Nanobody design against ribosomal protein L25

The target is ribosomal protein L25 (general stress protein Ctc) from Clostridium cadaveris.

Target sequence: MEAKTFKVYQRTKNEKINQLRKNKEIPCVIYGKSLEQSLLIKIDKSELIRMLNSKNVNSLITFRLNRKRLKCLIKEVQKDNNHDILHIDLLCLNKKKVVI

Starting nanobody, numbered sequentially along the chain: QVQLQESGGGLVQAGGSLRLSCAASRSILDKTIVNWYRQPPGMQRELVATIFRKGSTDYADSVKGRFTISRDRARNTVYLQMNSLKPEDTGVYYCNAPGFDPESLDYEDYWGQGTQVTVSS

In silico complex, binder last:
Amino acid sequence: MEAKTFKVYQRTKNEKINQLRKNKEIPCVIYGKSLEQSLLIKIDKSELIRMLNSKNVNSLITFRLNRKRLKCLIKEVQKDNNHDILHIDLLCLNKKKVVI
Amino acid sequence: QVQLQESGGGLVQAGGSLRLSCAASRSILDKTIVNWYRQPPGMQRELVATIFRKGSTDYADSVKGRFTISRDRARNTVYLQMNSLKPEDTGVYYCNAPGFDPESLDYEDYWGQGTQVTVSS
């Protein structure tokens, strides 16, 4: 049975972190040999919290970026002193090249 | 503003070794994920090796056992040791740091200019 798919959006380097925080969005970065370059993405904070509270945090998680599906492991979650999530590092394990 | 500079590329015979270096203009490489990519002639750029913030590593299957990525935190430098080089390892090698530093909130995607590696048969 396939795990829940989590919707993400691409971000640009012009998007400031304070704007993401005000919009309740968490920045993430995706790396992997199937990607020509790292992907700068964002996810809604509420959706991310539901993901991290699931038993799947140490397993392969599917993210949806537009019409593409990215199967990733969570490599690291960065949190502040209040345990609020600042940023997430994701390792993409897709076997075929993904062009965004 | 961070600038990455690769060095250590060159011409080497098959079976030989090279060590690539990636240095940053300020202290950031001990705080970020660092990648090495390569672009073979006429092909798309591909990820070769990654070192994560806490020191774990990951490699493309084609280089496992031959290449080692490492970090020298004191010198703010990341290395790629390339052993048992093959002609198919020929390409331009790029260092990449998609920056995140909690103290500075740096989310910029930093790339070096690349260094040429040519492996002759």
């Amino acid at each position: 049975m396939e795990a829940k798919t989590f919707k993400v959006y691409q971000r640009t380097k012009n998007e400031k972190i304070n704007q993401l925080r005000k919009n309740k969005e968490i920045p993430c970065v995706i790396y992997g040999k199937s990607l020509e370059q790292s992907l700068l993405i964002k996810i809604d904070k509420s959706e991310l919290i539901r993901m991290l509270n699931s038993k799947n945090v140490n397993s392969l998680i599917t993210f949806r970026l537009n019409r593409k599906r990215l199967k990733c492991l969570i490599k690291e979650v960065q949190k502040d002193n209040n345990h609020d999530i600042l940023h997430i590092d994701l390792l993409c394990l897709n076997k075929k090249k993904v062009v965004i | 503003q961070v600038q990455l500079q690769e060095s250590g590329g060159g011409l080497v015979q098959a079976g030989g070794s090279l060590r690539l270096s990636c240095a940053a203009s300020r202290s950031i490489l001990d705080k970020t994920i660092v990648n090495w990519y390569r672009q073979p002639p006429g092909m798309q750029r591909e990820l070769v090796a990654t070192i994560f913030r806490k020191g774990s590593t990951d490699y493309a299957d084609s280089v496992k056992g031959r290449f080692t990525i490492s970090r020298d935190r004191a010198r703010n430098t990341v290395y790629l040791q390339m052993n048992s080089l093959k002609p198919e390892d020929t390409g331009v090698y790029y260092c990449n740091a998609p920056g995140f530093d909690p103290e500075s909130l740096d989310y910029e995607d930093y790339w070096g200019q690349g260094t040429q590696v040519t492996v002759s048969s």

All structures and shifts in binding described here come from calculation, and none has been checked by experiment.

Step 1. P98I is predicted to be harmful relative to the starting design, the first baseline. In CDR3, P98 rests against target V29, whereas the mutant cannot be placed reliably on the target. Isoleucine is also nonpolar, so the loss may reflect its shape or the removal of proline's backbone restraint.

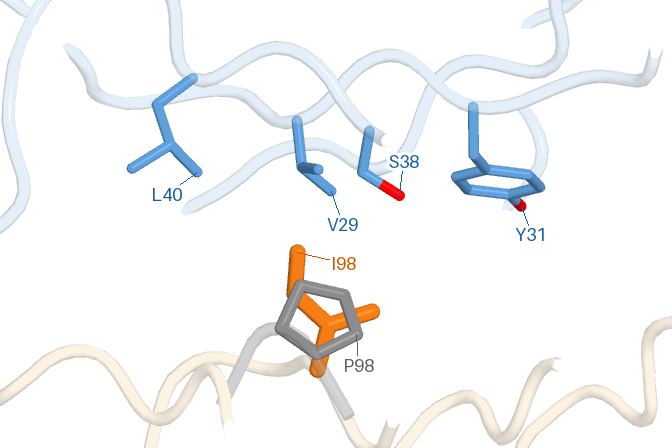
P98I near target V29, Y31, S38 and L40, with the old side chain gray, the new one orange and target residues blue. The close-ups each come from a single predicted structure, whose polar contacts are dashed; a bond that most other predictions lack is treated as absent in the text.

Step 2. The calculation disfavors I33L. This CDR1 isoleucine lies against target Y31 and D89, and with leucine the docking becomes uncertain. The two side chains differ only in branching, and the contacts do not explain the penalty.

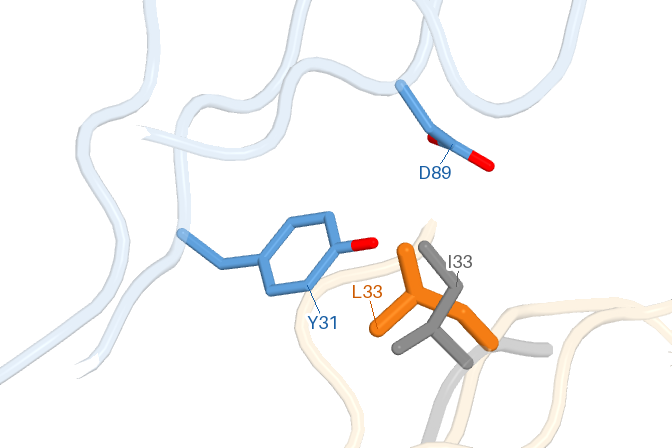
I33L beside target Y31 and D89.

Step 3. S56R, D58S and F100P together give a much poorer predicted binder, with no dependable pose. In CDR2, S56 and D58 only graze target K75 and L91, respectively, while F100 in CDR3 packs against target Q78, L86 and H87. Losing that aromatic ring is a plausible cause, though it is not tested alone.

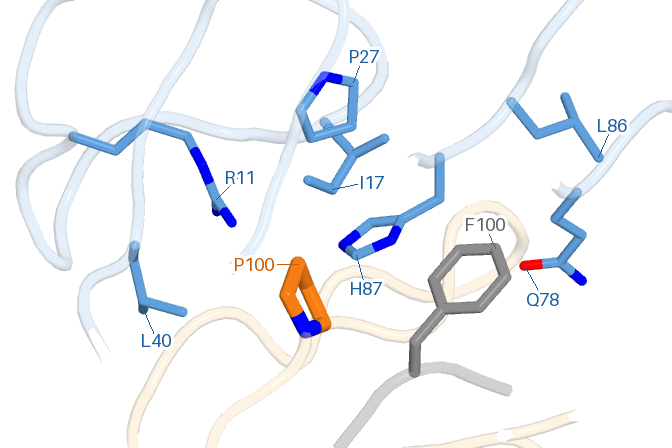
F100P with target I17, P27, Q78, L86 and H87.

Step 4. R53E is expected to make a weaker binder. R53 in CDR2 forms salt bridges with target E76 and D89 and leans on Q78. Glutamate would bring a negative charge to this acidic patch, which may be why no clear binding mode emerges.

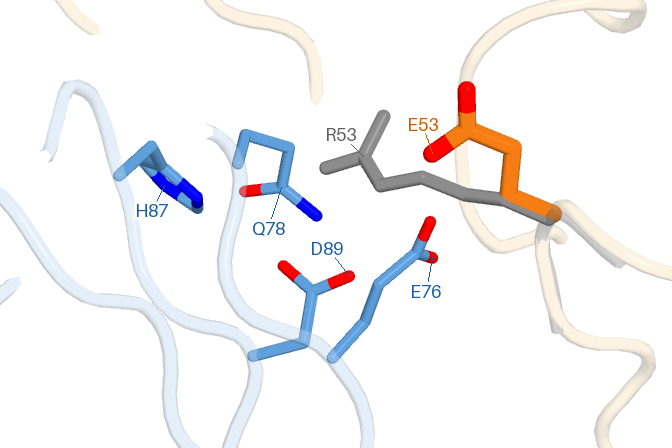
R53E, laid onto the earlier pose, near target E76, Q78, H87 and D89.

Step 5. The combination of K54F, P98Y and Y107N is disfavored by the calculation. In the baseline, K54 in CDR2 contacts target E76, P98 contacts V29, and Y107 in CDR3 covers target I17, P27 and H87. The mutant's placement is unresolved, and any of these changes could be responsible.

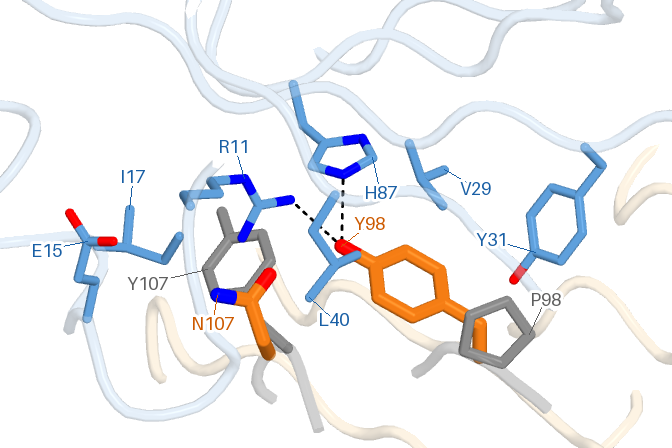
Y107N and P98Y among target R11, I17, V29, Y31, L40 and H87.

Step 6. F52L yields a far better predicted binder and becomes the baseline. At this CDR2 position, phenylalanine packs only against target K75, while leucine reaches Y31, K75 and E76. Nearby, binder T50 now meets target Y31, and binder D58 gains a hydrogen bond to Y31 and a salt bridge with K75. Binder R53 stops packing on target E76, and binder E108 leaves target K13. The smaller, nonplanar side chain probably lets CDR2 settle more closely against the target's strands.

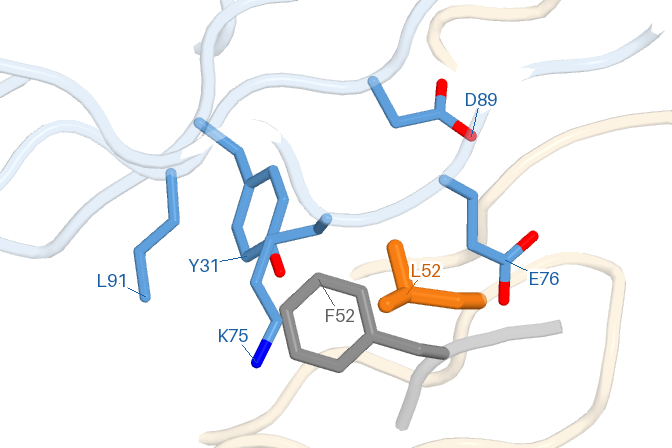
F52L with target Y31, K75, E76, D89 and L91.

Step 7. L52F, E103D and D106Q are predicted to be very harmful as a set, and the pose is no longer well defined. In CDR3, E103 has no lasting contact and D106 just brushes target K16. Undoing the previous step is the likeliest cause, since L52 holds target Y31, K75 and E76.

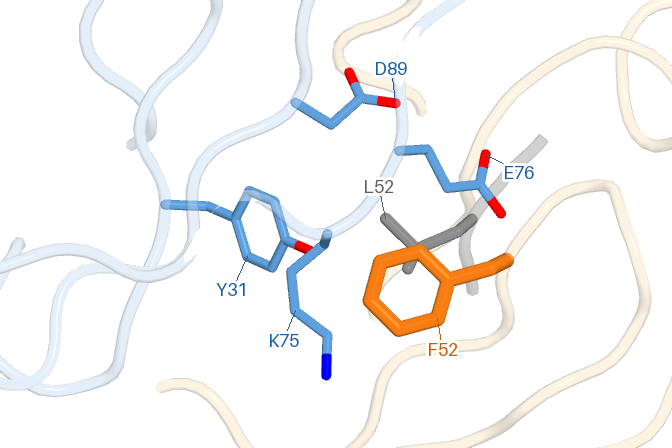
L52F beside target Y31, K75, E76 and D89.

Step 8. With D58Y, P98S and L105F, the nanobody is expected to be a much weaker binder. Tyrosine cannot reproduce the salt bridge from D58 to target K75, and serine offers less nonpolar surface than P98, which now touches target V29 and S38. L105 in CDR3 only skims target K16 and I17. No trustworthy complex is obtained, and the effects cannot be separated.

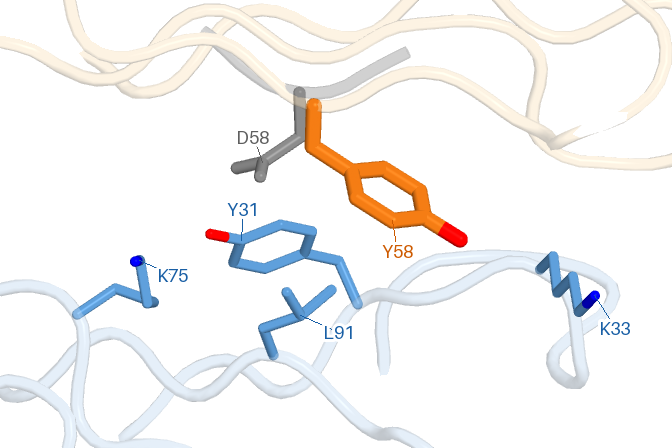
D58Y near target Y31, K33, K75 and L91.

Step 9. L105D is predicted to be harmless but no real improvement, so the baseline stays. Unlike the loosely placed leucine, aspartate packs against target K16 and hydrogen-bonds to the backbone of I17 and N18, and its own backbone also bonds with I17. Meanwhile, binder D109 loses target L40. That loss, or the cost of taking a charge out of water, may offset the new bonds.

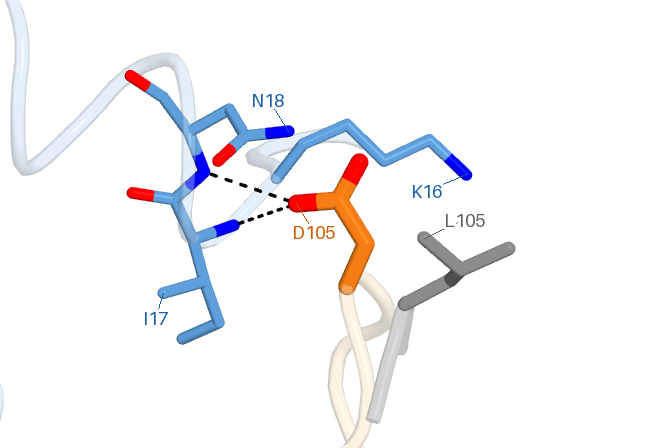
L105D alongside target K16, I17 and N18.

Step 10. The calculation strongly disfavors R53I, S56T and Y107N together. I53 keeps a backbone bond to target E76 but lacks the arginine's hydrogen bonds to Q78 and H87 and its salt bridge with D89. T56 gains bonds to target E76. N107 bonds to target R11 and the backbone of T12 and E15, but gives up the tyrosine's packing on L40, as does binder D109. The new polar contacts apparently cannot repay these losses.

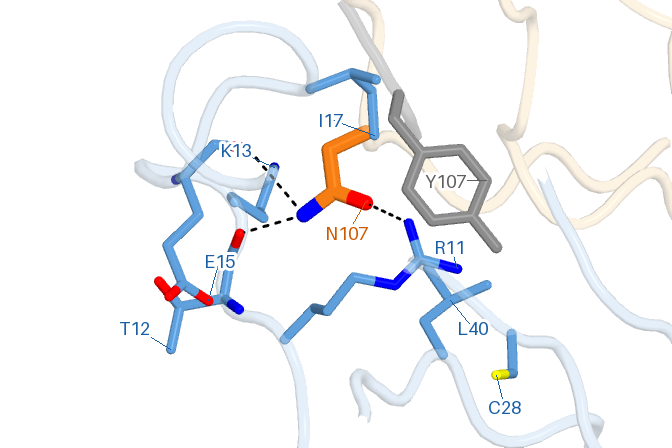
Y107N with target R11, T12, E15 and L40.

Step 11. T50W, N96H and D109L produce a far poorer predicted binder. Each adds contact: W50 in CDR2 extends from target Y31 to K33, while in CDR3, H96 bonds to the backbone of target S38 and L109 spreads from L40 to Q37 and S38. However, framework Y37 loses its hold on target Q37 and S38, and framework R45 loses its bond to Q37, although binder W111 gains one. The bulkier residues may be displacing the framework from this loop.

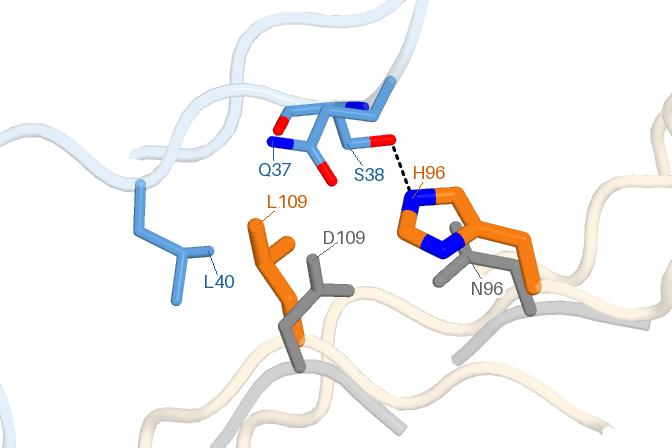
D109L and N96H near target Q37, S38 and L40.

Step 12. A weaker binder is expected from S56T, F100Y and Y107D. T56 stays peripheral. Y100 retains the phenylalanine's current contacts with target I17, P27 and H87 but not L86. D107 forms a salt bridge with target R11 and touches I17, yet leaves L40. Reduced packing on these target leucines may outweigh the new charge pair.

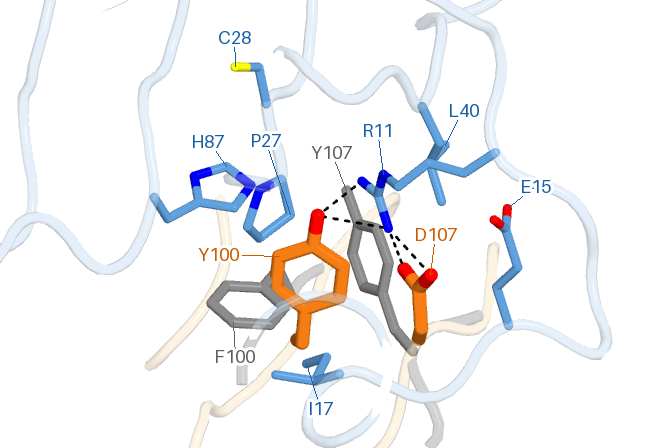
F100Y and Y107D among target R11, I17, P27, L40 and H87.

Step 13. L52Y is predicted to be very harmful. Leucine fits against target Y31, K75 and E76, whereas the tyrosine variant finds no convincing pose. Together with the phenylalanine results, this suggests that an aromatic ring is too bulky or too rigid here.

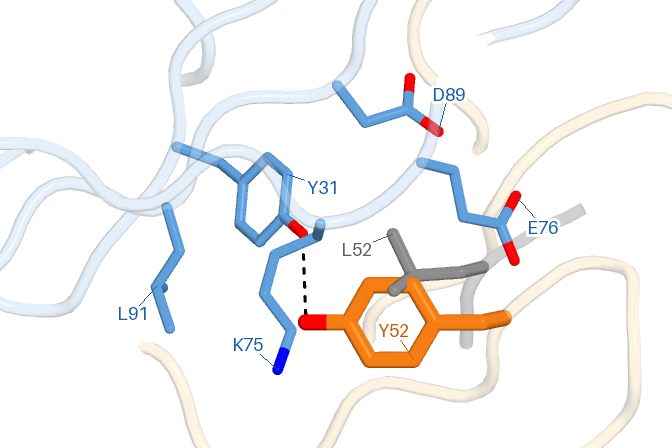
L52Y with target Y31, K75, E76, D89 and L91.

Step 14. N35V, L52K and P98Q are jointly disfavored by the calculation, and the nanobody docks differently. V35 in CDR1 loses the asparagine's hydrogen bond to target S38, while Q98 bonds to S38 in place of proline's packing. K52 makes no stable contact, perhaps because lysine is a poor neighbor for target K75.

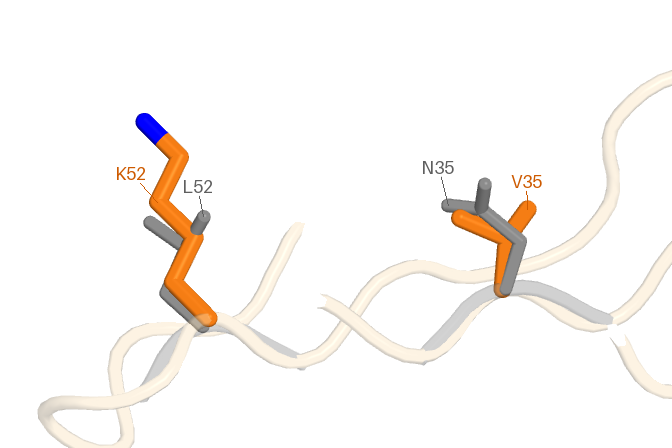
L52K and N35V, with the old binder laid onto the new pose and no target residue close enough to draw.

Step 15. I33L, L105D and D106Q give a better predicted binder, and all are carried into the baseline. L33 keeps target Y31 and D89 but drops V29. D105 packs against target K16 and bonds to the I17 backbone, while Q106, like the aspartate before it, only grazes K16. Binder R53 switches its salt bridge from target D89 to E76, and binder L52 no longer packs on E76. Alone, I33L was disfavored before F52L was present and L105D was neutral, so the gain may depend on context and cannot be assigned to one mutation.

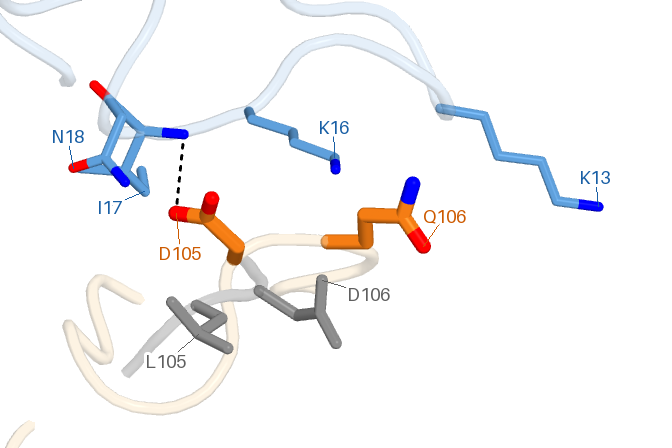
L105D and D106Q near target K13, K16, I17 and N18.

Step 16. D105W is expected to weaken binding. The aspartate's packing on target K16 and its bond to the I17 backbone give way to a glancing contact with I17. This site seems to have little use for a large ring.

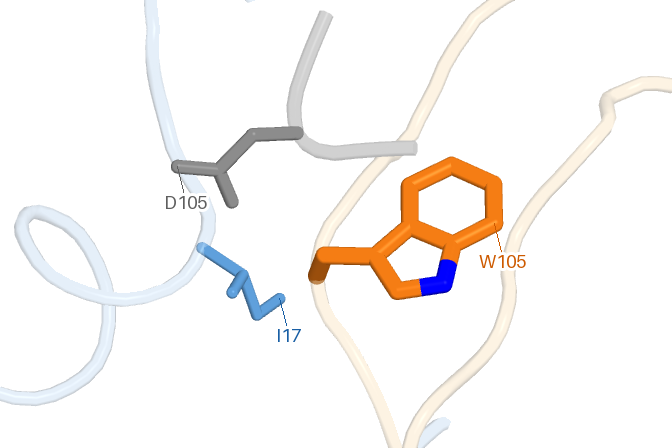
D105W near target I17, with the old binder laid onto the new pose.

Step 17. L33Y, P98A and D109E are strongly disfavored by the calculation. Y33 trades target Y31 and D89 for V29, and A98 loses proline's packing on target V29, S38 and L40. E109 leaves target L40 for a salt bridge with K13. Binder N35 and Y37 also lose their bonds to target S38. Despite some gains elsewhere, the grip around S38 appears to loosen.

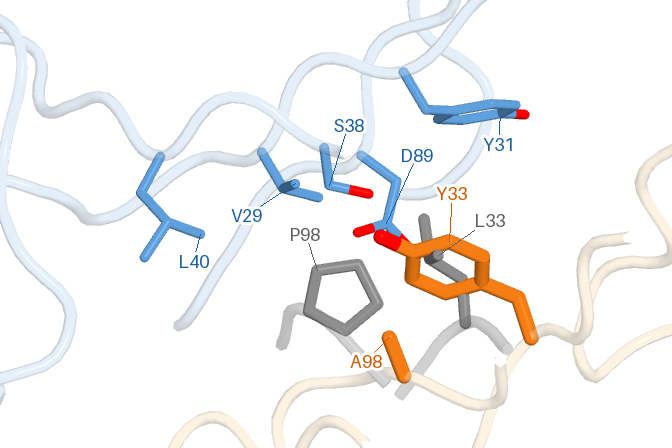
L33Y and P98A with target V29, Y31, S38, L40 and D89.

Step 18. T50Q, G99L and P102G make a much poorer predicted binder whose orientation is unclear. T50 packs against target Y31, where glutamine may be too long. In CDR3, G99 has no persistent contact and P102 scarcely reaches target R21, but replacing glycine and proline could reshape the loop.

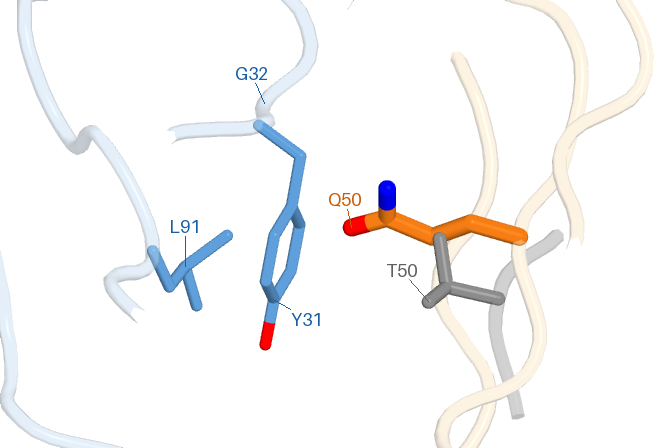
T50Q near target Y31, G32 and L91.

Step 19. Together, T32N, L33G and D58Y are predicted to be very harmful, and no reliable pose results. T32 in CDR1 has no regular partner. Glycine removes the L33 side chain from target Y31 and D89, and tyrosine replaces the carboxylate that links D58 to target Y31 and K75. Either loss could account for the outcome.

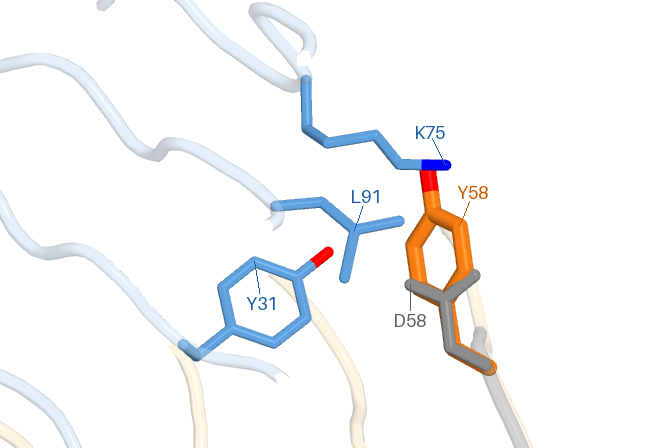
D58Y, laid onto the earlier pose, near target Y31, K75 and L91.

The best design is that of step 15, carrying I33L, F52L, L105D and D106Q. It is expected to be a much stronger binder than the start, and its interface is modelled with confidence.

Final sequence: QVQLQESGGGLVQAGGSLRLSCAASRSILDKTLVNWYRQPPGMQRELVATILRKGSTDYADSVKGRFTISRDRARNTVYLQMNSLKPEDTGVYYCNAPGFDPESDQYEDYWGQGTQVTVSS

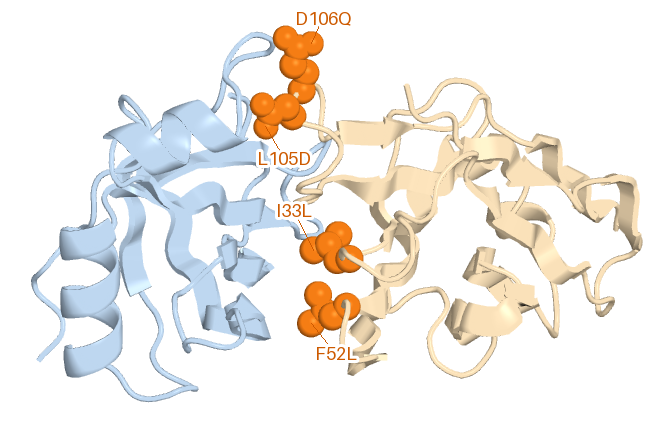
The final complex, with the target pale blue, the binder pale orange and side chains that differ from the start as orange spheres.

The predictions favor compact side chains around target Y31 and K75. The clearest preference is leucine at binder position 52, supported by L33, T50 and an acidic D58. Beside them, target E76 and D89 suit a positively charged R53.

In CDR3, the calculations favor keeping P98 against target V29, S38 and L40, and F100 against target I17, P27, L86 and H87. Aspartate at binder position 105 suits the backbone near target K16 and I17, though it brings no predicted gain alone. Binder N35, Y37 and R45 supply hydrogen bonds to target Q37 and S38. The evidence for D58, F100 and these last residues comes from contacts and combined mutations.

The predictions argue against aromatic rings at binder position 52, an acid at 53, replacing P98, and tryptophan at 105. They also disfavor combinations that add new contacts at the expense of packing on target L40 or the hydrogen bonds to Q37 and S38.